A nanobody against a Pseudomonas phosphopantetheine-binding protein

The starting design is a 124-residue nanobody that sits against the C-terminal end of a Pseudomonas phosphopantetheine-binding protein and a neighboring loop. Nothing here was made or tested, so every structure and binding effect is a prediction. Numbering runs sequentially along each chain, with no antibody scheme.

The target: MNTEITKRVFAIVRNHLPADSFATAFDSDTELQTLGLDSLAVAGVIVSLEETFGLRFPSQRITRQTFESVRTICAAIEDLVVAASAASQP

The starting nanobody: QVQLQESGGGLVQAGGSLRLSCAASGRTDLIKIMGWFRQAPGKEREFVAAIVLVISRTYDADSVKGRFAISRDNAKNTVYLQMNSLKPEDTAVYYCAAVGVITRVNIAEKYQYWGQGTQVTVSS

From CDR1, K32 lies against target F53 and G54. In CDR2, V54 and I55 cover the target's helical V81, while R57 and Y59 reach V82 and S85. CDR3 makes backbone hydrogen bonds to target G54 and A84, then follows the tail to S88. Edits always refer to the nanobody.

We begin with T103V, at a CDR3 threonine that only grazes target A84 and S85. The modeled complex suggests much tighter binding, and this becomes the current lead. Valine makes the same faint contact, while nearby hydrogen bonds to target S88 give way to one with the A87 backbone. The contacts don't explain the gain, though replacing a hydroxyl with a methyl may suit a partly buried spot.

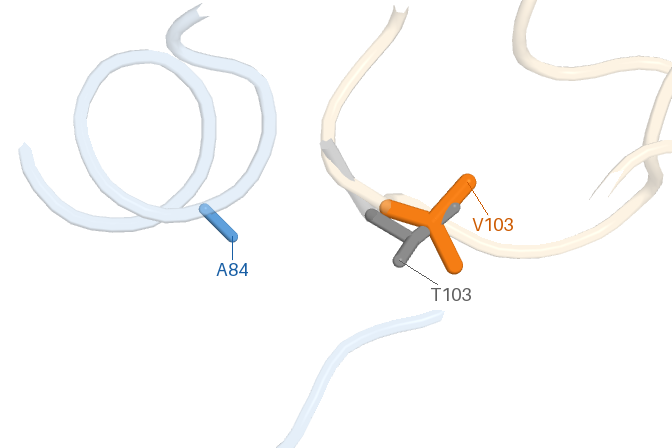
T103V near target A84, with the old side chain gray, the new one orange and target residues blue. Throughout, dashed lines are the polar contacts of just the one model drawn; a bond that most other predictions lack is treated as absent in the text.

In I55L/V101I, the old isoleucine rests on target V81 and the old valine brushes target G54. The pair is predicted to be neutral for binding, so the lead stands. Leucine also reaches target E78 and isoleucine sits more firmly on G54, but the extra contact apparently buys little.

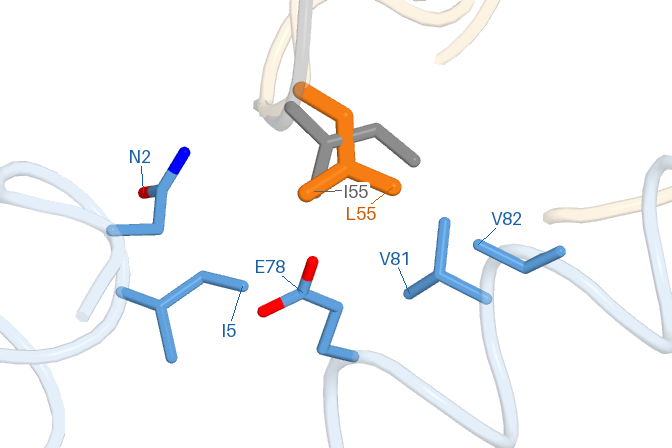
I55L with target N2, I5, E78, V81 and V82.

R57K replaces a CDR2 arginine lying against target V82. What it produces is tighter predicted binding, and the edit is carried forward. Lysine scarcely reaches V82, and the nanobody's N106 moves its hydrogen bond from the target's A87 backbone to that of S88. Perhaps a slimmer cation is easier to accommodate beside the helix.

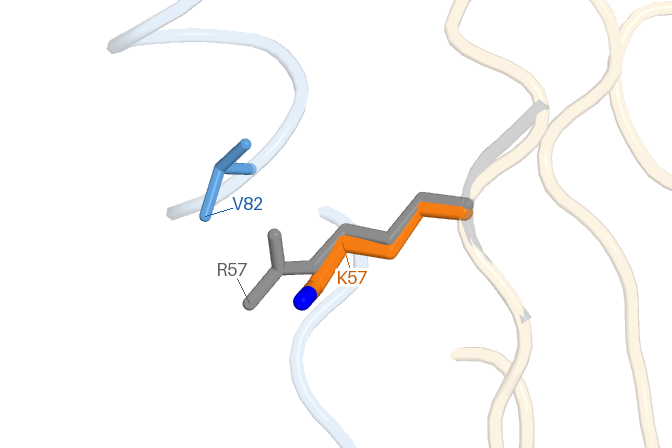
R57K beside target V82.

K57V/V101N changes two residues in light contact with target V82 and G54, respectively. By the model's reckoning, this variant is a much weaker binder than the current lead, which stays. V57 has no lasting contact, and N101 still skims G54. Losing the lysine's reach and charge could be responsible, as could putting an amide in place of a hydrophobe.

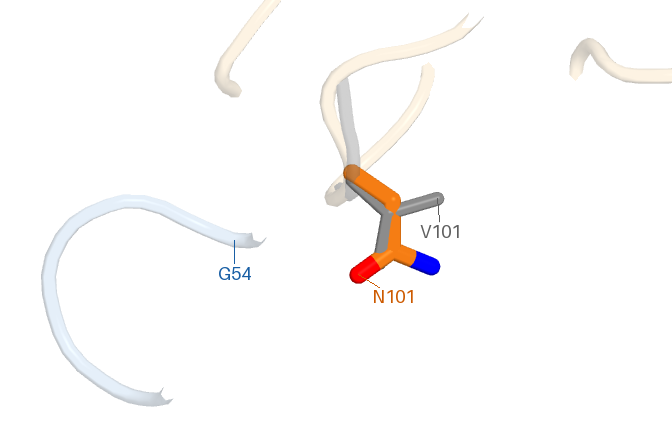
V101N beside target G54.

I55Y/V101Y puts tyrosines where aliphatic side chains meet target V81 and, faintly, G54. The modeling suggests far looser binding, and we keep the lead. The variant cannot be placed reliably on the target, so there are no new contacts to read. Either ring may be too bulky.

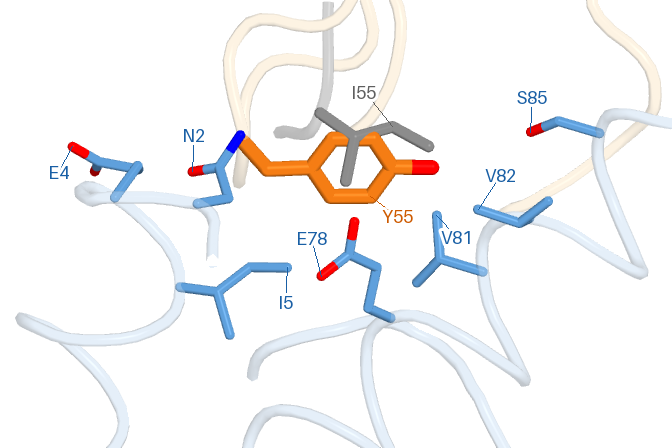
I55Y with target N2, E4, I5, E78, V81, V82 and S85.

I102Q/R104P alters CDR3. I102 shares a backbone hydrogen bond with target G54 and touches V81, A84 and S85, while R104 bonds to the A84 backbone and leans on S88. Applied to this binder, the pair is predicted to be beneficial, and it joins the lead. Q102 keeps the G54 bond and V81 contact and adds a hydrogen bond to the target's F53 backbone. Proline, lacking an amide hydrogen, gives up the A84 bond. The nanobody's V52, V101 and I107 settle against the target, although Y59 loses its bond to S85. The new polar anchor, a stiffer loop or both could account for the gain.

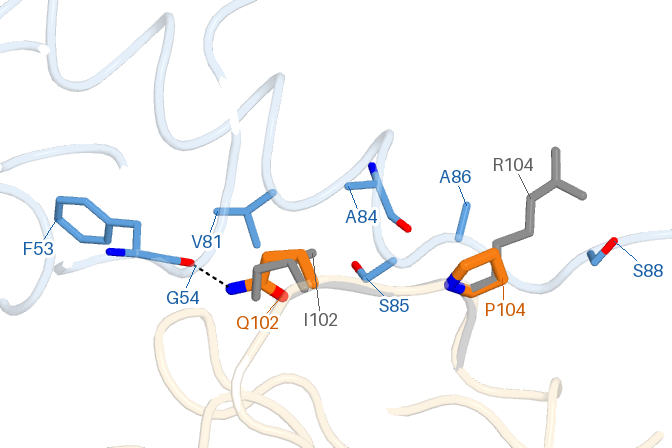
I102Q/R104P with target F53, G54, V81, A84, S85, A86 and S88.

P104D replaces that proline, which lightly skirts the target from A84 to S88. The predicted result is weaker binding, so proline stays. Aspartate restores the A84 backbone bond and hydrogen-bonds to S88, yet the nanobody's V52 leaves target S85. I suspect that loop shape matters more here than these bonds, or that the charge is costly to desolvate.

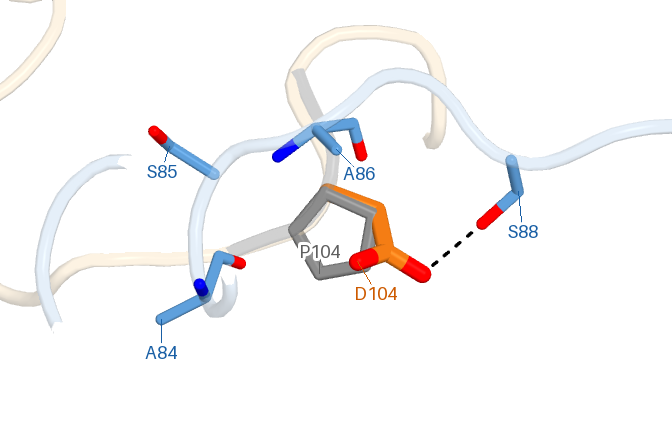
P104D with target A84, S85, A86 and S88.

K32Q changes the CDR1 lysine lying across target F53 and G54. The model rates this variant about as good a binder as the current lead, which is retained. Glutamine keeps both contacts and hydrogen-bonds to the target's T52 backbone, so the positive charge seems dispensable when a long polar side chain takes over.

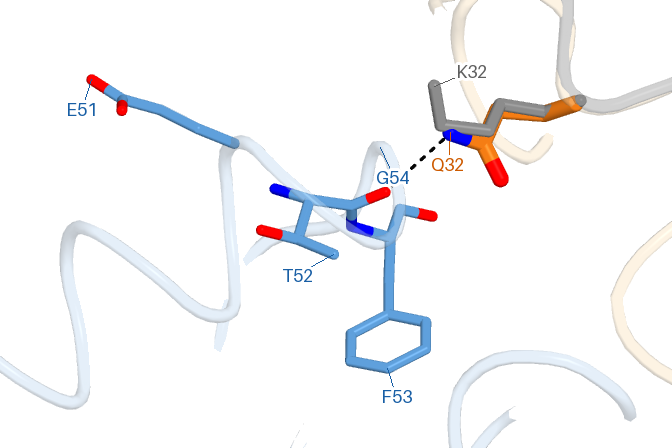
K32Q with target E51, T52, F53 and G54.

I55H edits the isoleucine on target V81 by itself. The modeling points to much looser binding, and the edit is dropped. No trustworthy binding pose emerges. A rigid, polar ring is probably a poor match for this hydrophobic patch.

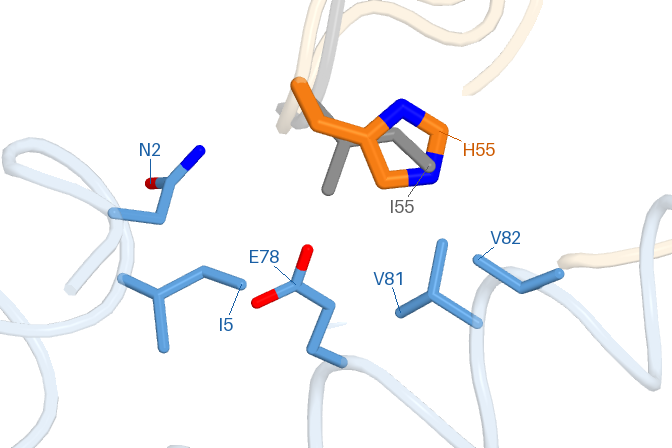
I55H, laid onto the earlier design's pose, with target N2, I5, E78, V81 and V82.

In V54I/G100A, the nanobody's V54 touches target E4, F53 and V81 and bonds through its backbone to N2, while G100 just brushes target G54. The pair is predicted to be neutral, leaving the lead in place. Isoleucine keeps those contacts and extends to target I5 and R8, and alanine remains peripheral. There seems to be room for the extra carbons but little reward.

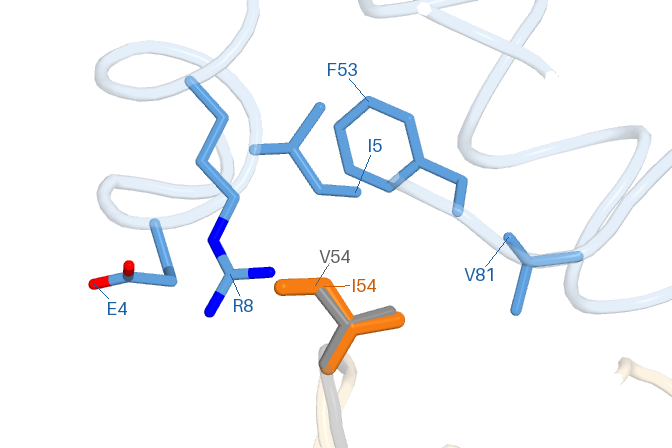
V54I with target E4, I5, R8, F53 and V81.

Y59I replaces the CDR2 tyrosine now resting on target A86 and A87. It leaves predicted binding essentially unaltered and is not adopted. Isoleucine only grazes A87, which suggests that the ring's contact with the tail contributes little.

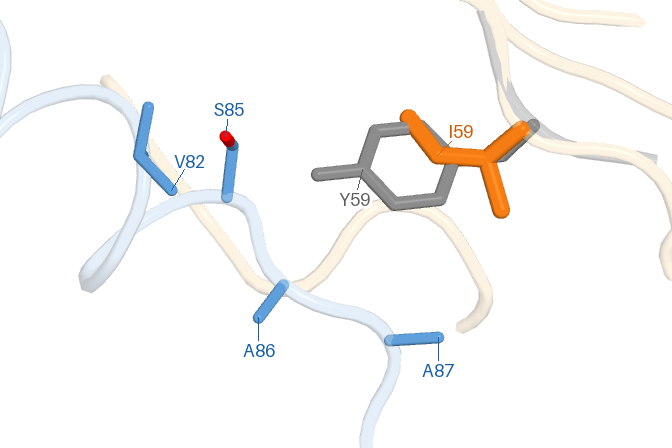
Y59I with target V82, S85, A86 and A87.

K32I returns to the lysine spanning target F53 and G54. By the model's reckoning, this is a far weaker binder, so lysine remains. Isoleucine holds F53 but loses G54, and the nanobody's V52 comes off target S85. A branched hydrophobe probably lacks the reach and polar tip that let lysine and glutamine lie along exposed backbone.

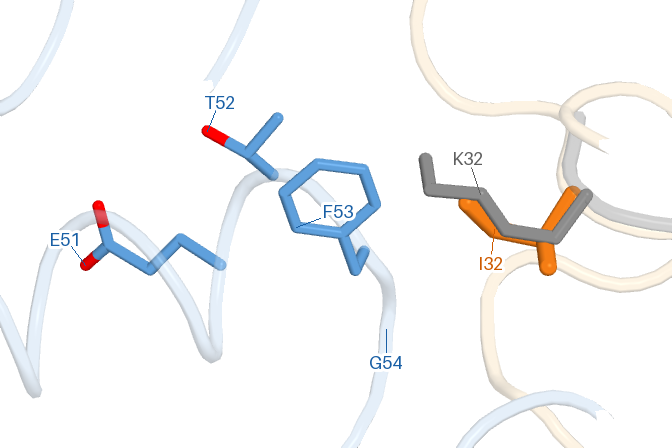
K32I with target E51, T52, F53 and G54.

V103I enlarges the valine that skims target A84 and S85. The modeled complex suggests no real change in binding, and valine is kept. Isoleucine touches the same residues just as lightly, though the nanobody's V52 slips from S85. Either branched hydrophobe appears to serve.

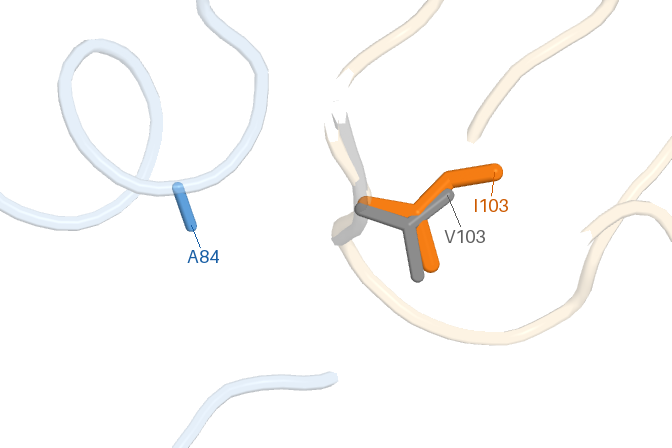
V103I near target A84.

V54T/I55V changes both CDR2 residues covering target V81, the first of which also meets N2, E4 and F53. The pair is predicted to be strongly detrimental and is set aside. Both still touch V81, but T54 loses the N2 bond and E4 contact and picks up target I5. A hydroxyl beside F53 and V81 may be unfavorable, although this variant cannot separate that from shortening residue 55.

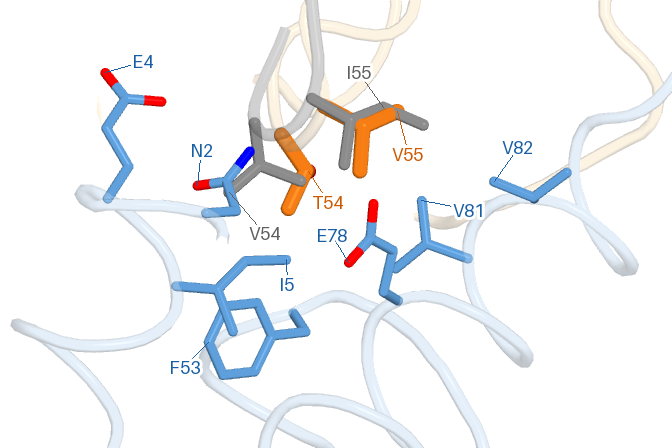
V54T/I55V with target N2, E4, I5, F53, E78, V81 and V82.

K32N/V99T pairs an edit of the lysine on target F53 and G54 with one at a CDR3 valine that has no consistent target contact. Together they produce much weaker predicted binding, and the lead holds. N32 only brushes target R8, T52, F53 and G54, and the nanobody's V101 and I107 lose their hold on the target. Asparagine may be too short, or T99, still away from the target, may unsettle CDR3.

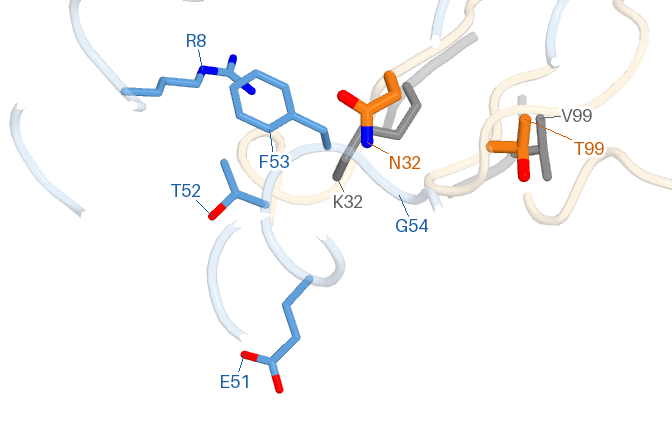
K32N/V99T with target R8, E51, T52, F53 and G54.

Y59F removes the hydroxyl from the tyrosine against target A86 and A87. The model puts its binding level with the current lead, which stays. Phenylalanine retains only A86, and the nanobody's V52 leaves target S85. As with isoleucine, the hydroxyl appears unnecessary.

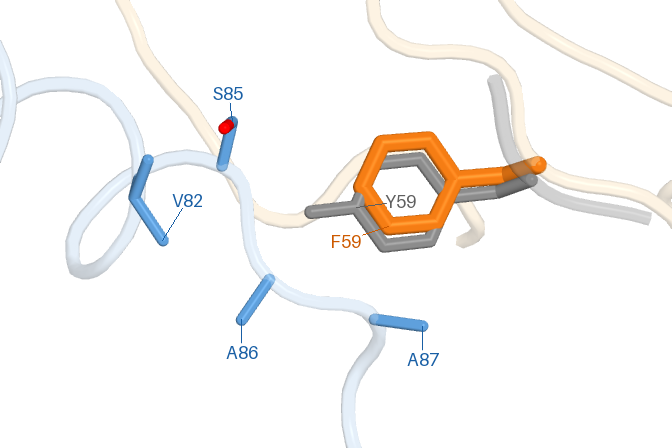
Y59F with target V82, S85, A86 and A87.

I55V, alone this time, shortens the isoleucine on target V81. The modeled complex suggests unchanged binding, so isoleucine is retained. Valine still covers V81, and the nanobody's K57 settles against target V82. That points to V54T as the likely cause of the earlier pair's loss.

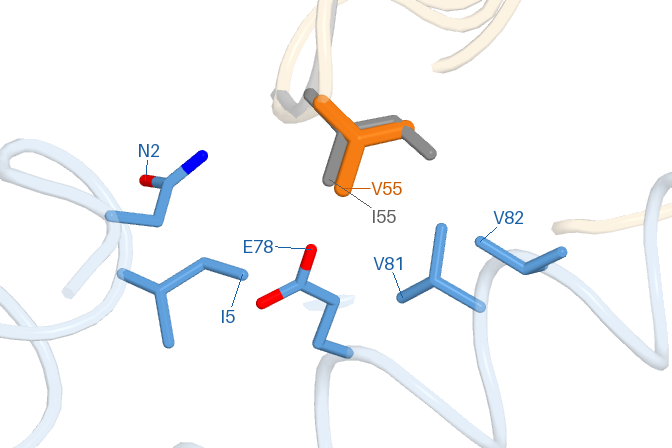
I55V with target N2, I5, E78, V81 and V82.

I55F puts a nonpolar ring in place of the same isoleucine on target V81. It is predicted to be highly detrimental to binding and is not kept. Phenylalanine touches target I5, V81 and V82, but the nanobody's V54 loses E4 and V81. The ring seems to displace its neighbor, and given the histidine and tyrosine variants, shape looks like a problem here regardless of polarity.

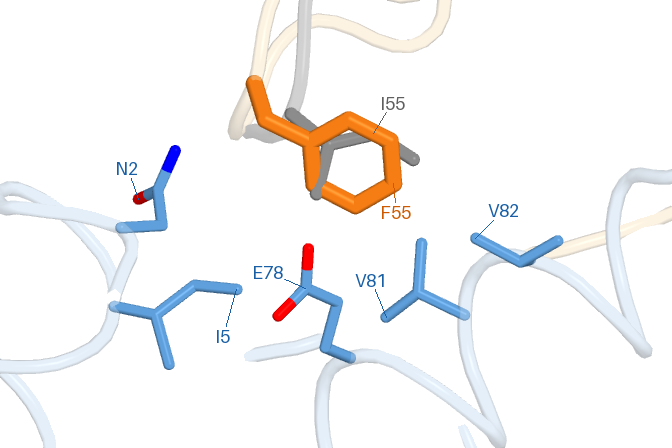
I55F with target N2, I5, E78, V81 and V82.

The best design overall carries R57K/I102Q/T103V/R104P. It is predicted to bind far better than the start, and its interface is modeled with confidence.

Its sequence: QVQLQESGGGLVQAGGSLRLSCAASGRTDLIKIMGWFRQAPGKEREFVAAIVLVISKTYDADSVKGRFAISRDNAKNTVYLQMNSLKPEDTAVYYCAAVGVQVPVNIAEKYQYWGQGTQVTVSS

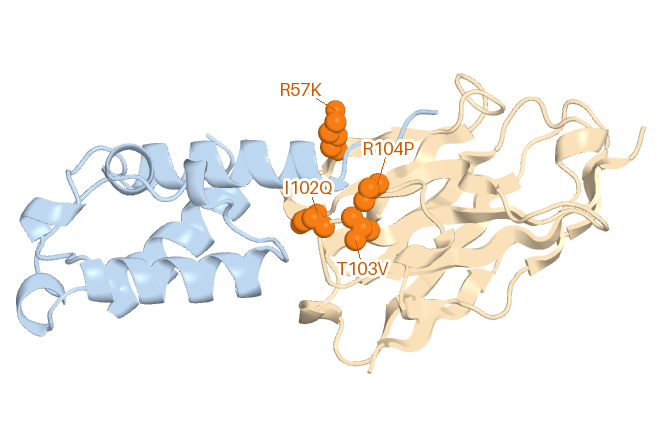
The final complex, with the target pale blue, the nanobody pale orange and side chains that differ from the start as orange spheres.

For this target, the predictions favor compact aliphatic side chains over V81 and F53: valine or isoleucine at nanobody position 54, and isoleucine, valine or leucine at 55. Along the target's F53 and G54 backbone they favor long polar side chains, with lysine or glutamine at 32 and glutamine at 102, the latter tried only together with P104. Beside the helix end, they prefer a branched hydrophobe at 103, proline over aspartate at 104, and lysine over arginine at 57. Nanobody residues 105 to 107 hold the tail but were never varied, and position 59 is forgiving.

The predictions argue against rings at 55, isoleucine at 32 and probably threonine at 54. Asparagine at 32, valine at 57, threonine at 99 and asparagine or tyrosine at 101 are suspect, though each was seen only in a pair. Extra contacts and hydrogen bonds often bring no predicted gain, so an edit is best judged by whether the neighboring loops stay seated too.